# Nanobody substitutions against a DUF6879 domain-containing protein

The target is a DUF6879 domain-containing protein from Actinomycetes.

Target sequence: MGTPLTDDEFADQLRMFDHTAFRLELQPAYLEPSEHDTVAKFLAGSPEPPTQVPGLAAWFEQIAELTQQGKRIERVRVHEDPPTDYQRWERWIGRWNVEAGEEIHYLTRARAHEIGLLPAAGNVDWWLLDSSRLIMMRFDEVGHRISNELVTDPATVVQACAWRDLAVHYAAPTNARSAAA

Starting nanobody (both chains are numbered sequentially): QVQLVESGGGLVQAGGSLRLSCAVSGRTLGIIQSGWFRQAPGKEREFVATIFRHLGTTLYADSVKGRFTISRDTAKNMVFLQMNSLKIEDTALYYCAVNRGFFVDGLEDPDKYDYWGQGTQVTVSS

All structures and outcomes here are computer predictions, with no binding measurements behind them.

## CDR2 and the neighboring loops

What is the likely effect of R53H+L55I+L59S, all in CDR2? A large loss in binding is predicted, so the starting design remains the parent sequence. There, binder R53 and L55 make backbone hydrogen bonds to target E61, L55 nestles against target F60, E61 and A64, and binder L59 covers target Q52 and P54. The mutant cannot be placed reliably, leaving its contacts unknown.

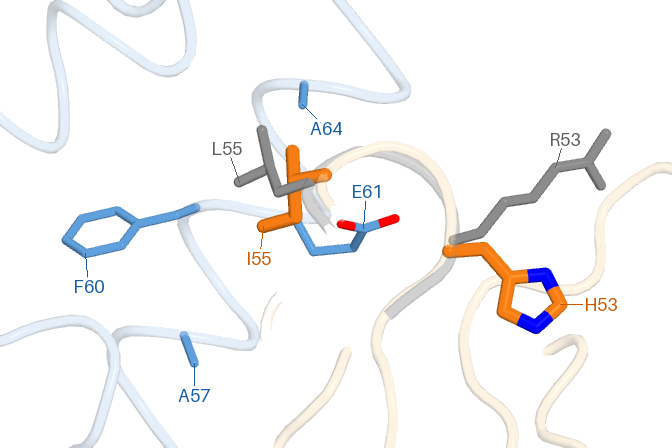
L55I and R53H overlaid on the parent's pose near target F60, E61 and A64, with old side chains gray, new ones orange and target residues blue. Dashes in these pictures mark polar contacts in a single prediction; the discussion ignores those that don't recur across predictions.

Does I32F+L55A+L107V make the binder stick better? No, predicted binding is much worse, and the parent stays. CDR1's I32 only grazes target E61 and E65, while CDR3's L107 rests on target P54 and A58. Shortening both leucines could remove hydrophobic contact, but the mutant's position is too uncertain to tell.

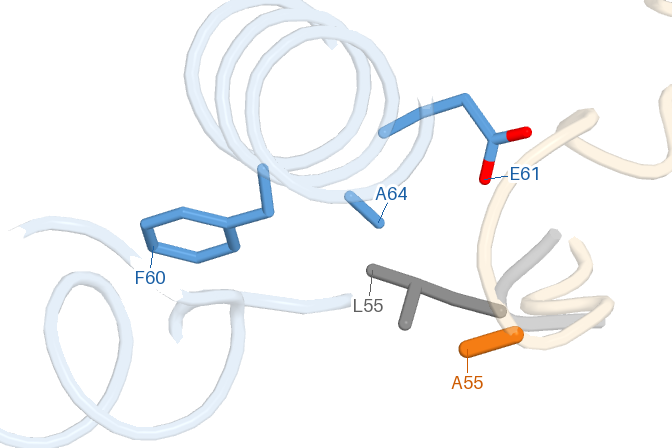
L55A overlaid on the parent's pose beside target F60, E61 and A64.

Is F102L+V104I, in CDR3, predicted to bind more strongly? No, it appears comparable and is not kept. Binder F102 lies against target R15 and Q62, whereas leucine keeps only R15. Isoleucine at 104 brushes more of the target than valine does, but still lightly.

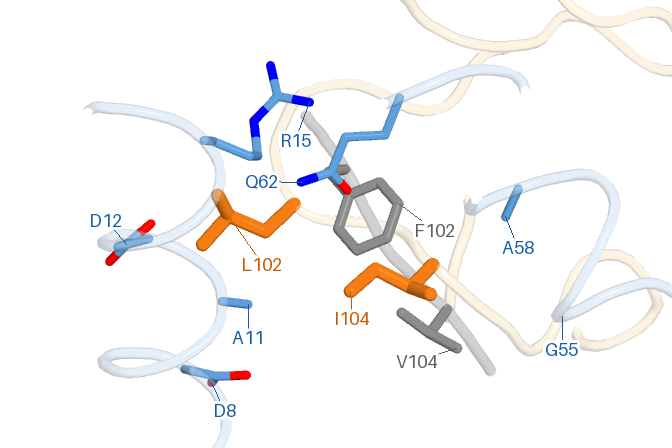
F102L and V104I near target R15, G55, A58 and Q62.

What is R53L+L55T+L59V likely to do? Computed binding falls sharply, so the parent is unchanged. The mutant loses a positive charge near target E61 and shortens the leucines facing target F60 and P54. Any of these could matter, and no dependable bound structure emerges to separate them.

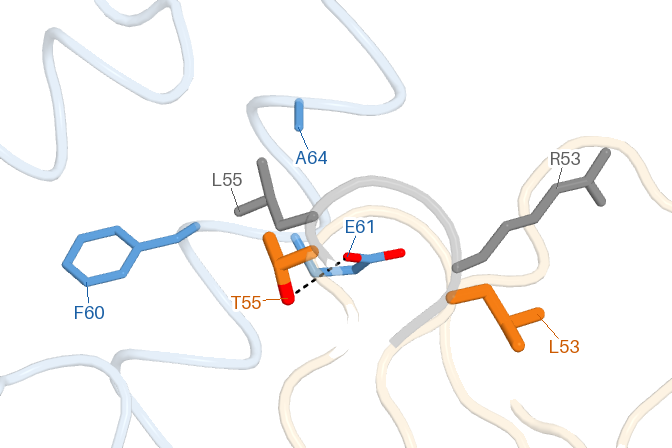
L55T and R53L near target F60, E61 and A64.

Does H54F+T57K, in CDR2, help the binder hold on? No, modelled binding is far worse, and the pair is dropped. Binder H54 lies along target E61, E65 and Q68 and hydrogen-bonds to Q68, which a phenylalanine side chain cannot do. Binder T57 touches target T51, where lysine would add length and charge. The mutant's placement is unresolved, so both explanations are tentative.

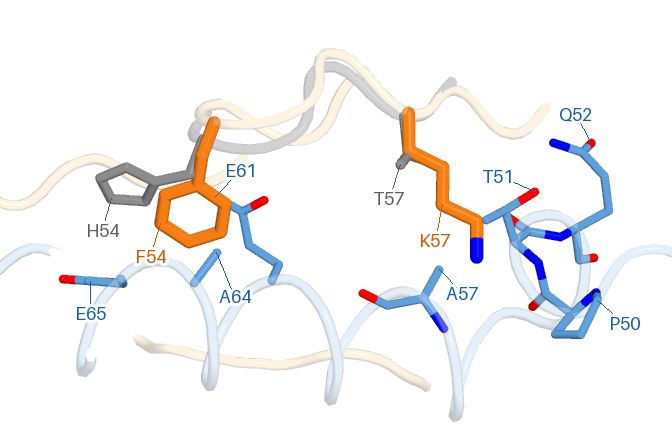
H54F and T57K overlaid on the parent's pose near target T51, E61 and E65.

## The CDR2 tip and the helix around target E61

Is H54R predicted to bind more strongly? Yes, it appears stronger and becomes the parent sequence. Arginine keeps the backbone hydrogen bond to target E61 and lies along A64, E65 and Q68. It trades histidine's hydrogen bond to Q68 for a salt bridge with E65, suggesting that a long, positive side chain suits this acidic stretch of helix.

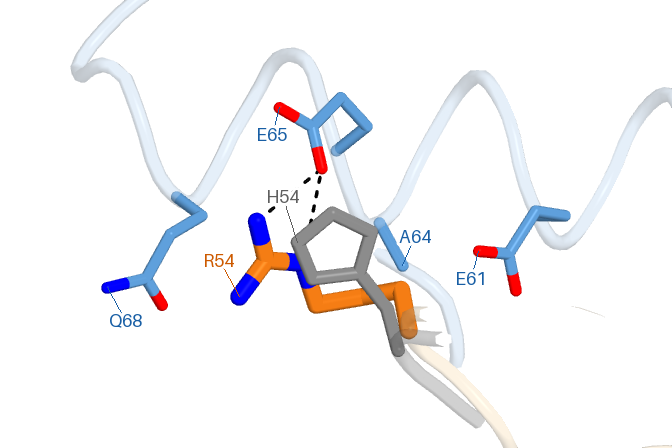
H54R beside target E61, A64, E65 and Q68.

What is the likely effect of G56P+G101S? A large loss in binding is expected, so both glycines stay. CDR2's G56 skims target E61, and CDR3's G101 skims target R15. Such faint contacts explain little, and the mutant has no trustworthy placement. Proline may forbid a backbone shape that CDR2 needs, though it is not tested alone.

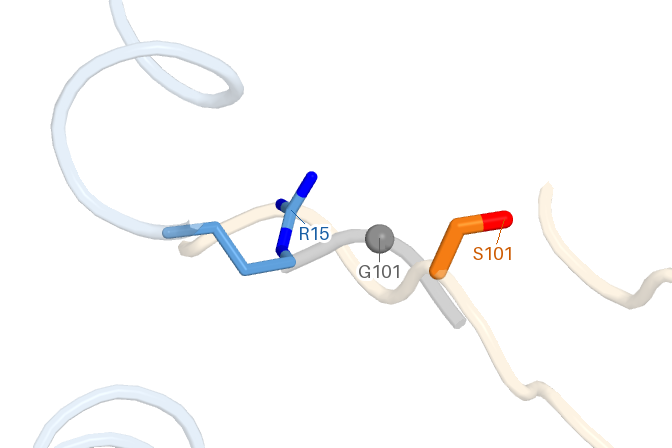
G101S near target R15.

Does L55F make the binder stick better? No, predicted binding is worse, and leucine stays. The ring keeps contact with target F60 and E61 but exchanges A64 for T51. Binder T57 gains contacts, including a hydrogen bond to the backbone of target T51. However, binder R53 loses its backbone bond to E61, and R54 no longer lies against E65 and Q68. The extra bulk seems to shift the loop.

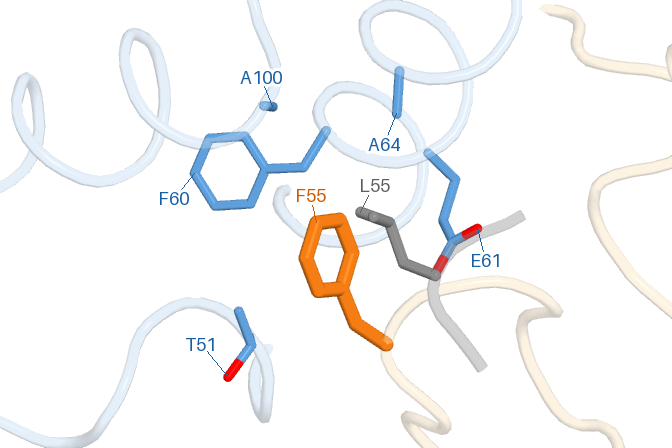
L55F among target T51, F60, E61 and A64.

## CDR3

Is G101R+Y113W predicted to bind more strongly? Yes, it appears to, and both substitutions join the parent. Binder R101 only grazes target R15, as glycine does, and neither residue at 113 touches the target consistently. These contacts do not explain the gain.

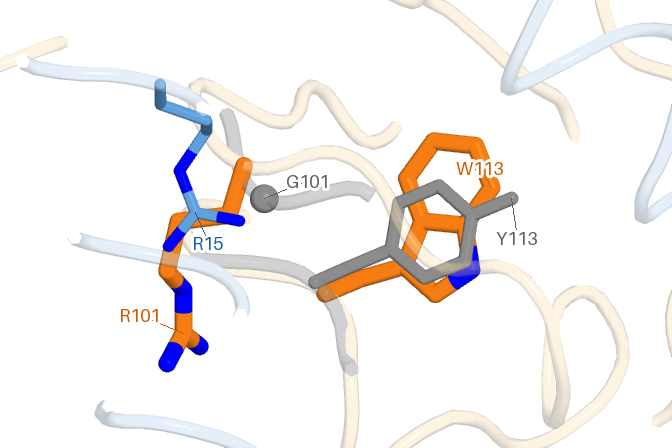
G101R and Y113W, with target R15.

What is N99L+V104L+D105T likely to do? A gain in binding is predicted, and all three are carried forward. Binder V104 hardly reaches target P54 and G55, but the longer leucine settles against A58 and W59. Position 99 stays out of steady contact, and 105 loses a faint touch on target S34. The new hydrophobic contact is a plausible cause, though it is not isolated.

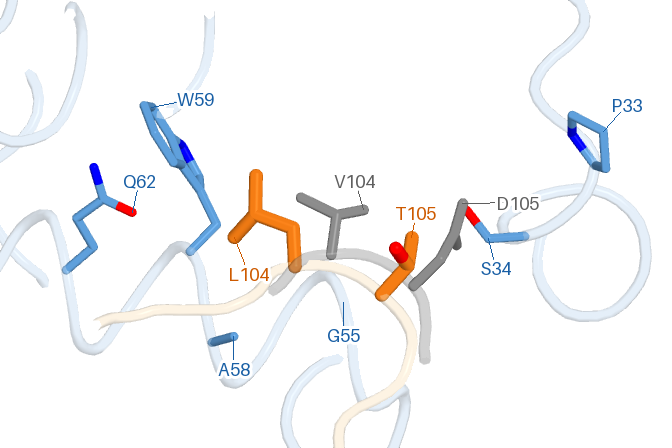
V104L and D105T near target S34, G55, A58 and W59.

## The surface from target T51 to W59

Does T57Y+L59N+L104W tighten binding? No, the prediction is far worse, and the parent stands. Binder W104 keeps target A58 and W59, reaches A11 and L14, and hydrogen-bonds to Q62. Binder Y57 spreads from target T51 onto A57 and F60, but lacks the hydrogen bonding to E61 that T57 has in this parent. Binder N59 stays on target P54 and bonds to the Q52 backbone, while binder T58 loses its own bond to Q52. The added contacts apparently fail to repay this CDR2 disruption.

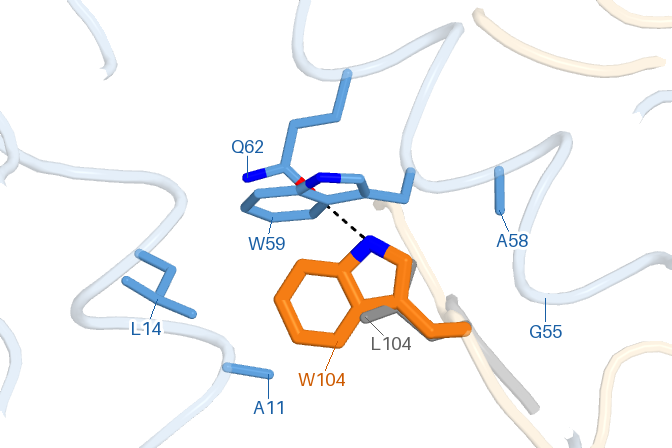
L104W among target A11, L14, A58, W59 and Q62.

Is R54K+L59D predicted to bind more strongly? No, it appears much weaker and is set aside. Lysine retains the charge that binder R54 pairs with target E65, while aspartate puts a charge where binder L59 covers target Q52 and P54. Burying that charge could be costly, but the mutant cannot be positioned well enough to check.

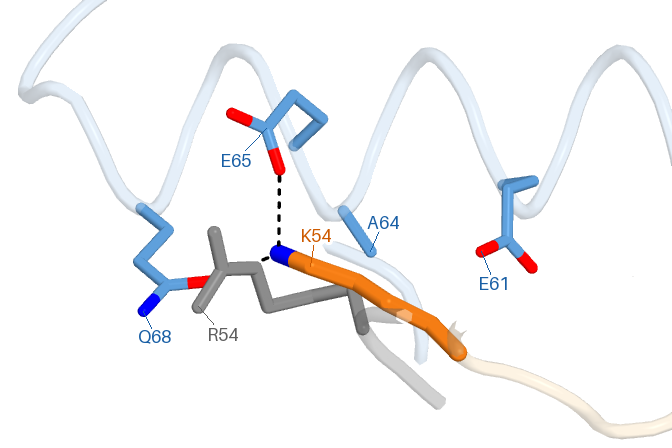
R54K near target E61, A64, E65 and Q68.

What is the likely effect of L59V alone? A large loss in binding is predicted, so leucine stays. Valine still touches target Q52 and P54, yet binder T58 loses its backbone hydrogen bond to Q52, R54 no longer rests on E65, and L104 leaves A58. New contacts form from binder F103 and K112 to target D8, and from binder E108 to target P54. The shorter, branched side chain seems to change how the whole nanobody sits.

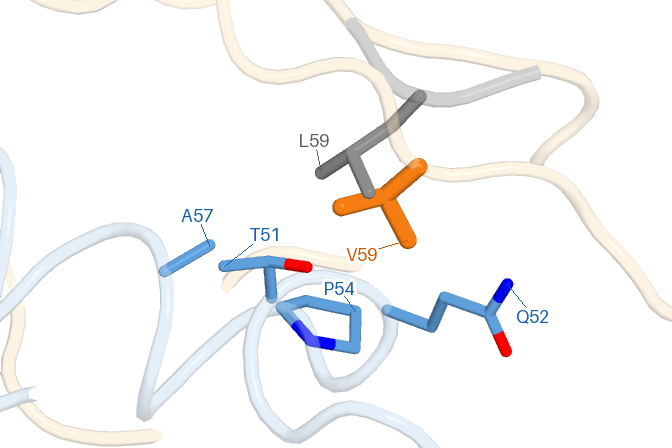
L59V beside target T51, Q52, P54 and A57.

## Across the three loops

Does L29S+I32V+E108L make the binder stick better? Yes, predicted binding improves, and this mutant becomes the parent. In CDR1, position 29 has no steady contact either way, and 32 shifts a light touch from target E65 to E61. In CDR3, E108 has no lasting contact, whereas leucine leans on target P54. Covering that nonpolar ring may help, although the CDR1 substitutions could contribute too.

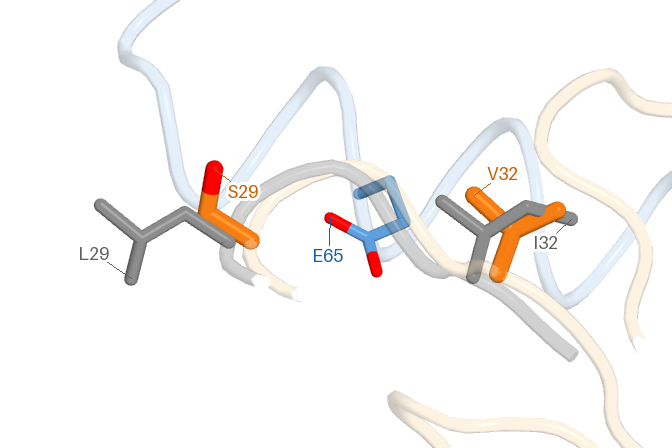
I32V and L29S, with target E65.

Is R54F+L55K+L104Y predicted to bind more strongly? No, it appears weaker and is not adopted. Binder F54 still lines the target helix but cannot form the E65 salt bridge, and K55 gives up leucine's contact with target F60. Binder Y104 keeps target A58 and W59, adding A11 and a hydrogen bond to Q62, while binder F102 exchanges E65 for A58. The CDR2 losses may outweigh these additions.

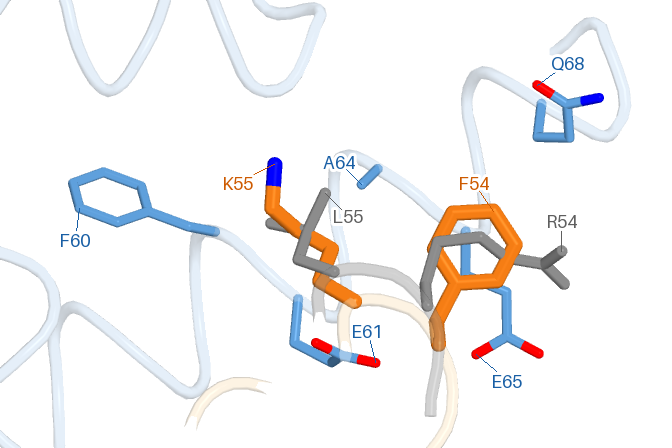
R54F and L55K beside target F60, E61, A64, E65 and Q68.

What is G56A+T58V+L59M likely to do? It is expected to weaken binding, so the parent is retained. Binder A56 still skims target E61, V58 keeps the backbone hydrogen bond to Q52, and M59 covers Q52 and P54 as leucine does. These unchanged contacts leave the loss unexplained.

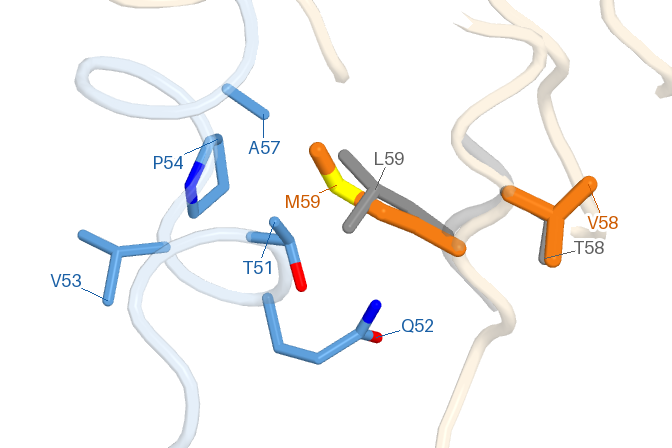
L59M and T58V near target T51, Q52, P54 and A57.

## The whole interface

The best design carries L29S+I32V+H54R+N99L+G101R+V104L+D105T+E108L+Y113W. It is predicted to bind far better than the starting nanobody, with a confidently modelled interface.

Final sequence: QVQLVESGGGLVQAGGSLRLSCAVSGRTSGIVQSGWFRQAPGKEREFVATIFRRLGTTLYADSVKGRFTISRDTAKNMVFLQMNSLKIEDTALYYCAVLRRFFLTGLLDPDKWDYWGQGTQVTVSS

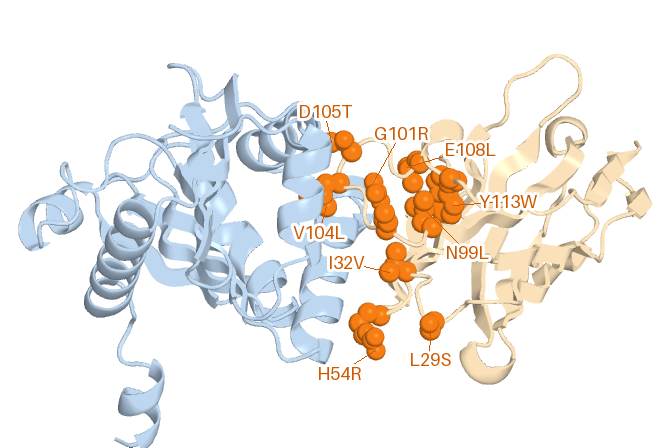
The final complex, with the target pale blue, the binder pale orange and side chains that differ from the start as orange spheres.

The predictions favor a CDR2 that follows the target's helix, with F52 against target A57, A58 and E61, and backbone hydrogen bonds from binder positions 53 to 55 to E61. Arginine suits position 54, and in the final model both R53 and R54 pair with target E65. Leucine is preferred at 55, against target F60 and A64, and at 59, over target Q52 and P54, beside the backbone bond from binder T58 to Q52.

In CDR3, the predictions favor leucines at 104, against target A58 and W59, and at 107 and 108, on target P54. Binder F102 rests on target E61, Q62 and E65, although a mutant with leucine there fares similarly. Binder R101 ends up in a salt bridge with target D12, despite the like charge of target R15 nearby. None of these CDR3 choices is tested alone.

The clearest substitutions to avoid are phenylalanine at 55 and valine at 59, each predicted to weaken binding by itself. Every mutant that replaces either leucine fares worse, even when it gains contacts elsewhere. Proline at 56 and large aromatics at 104 also appear only in poorer mutants, but their individual effects remain unknown.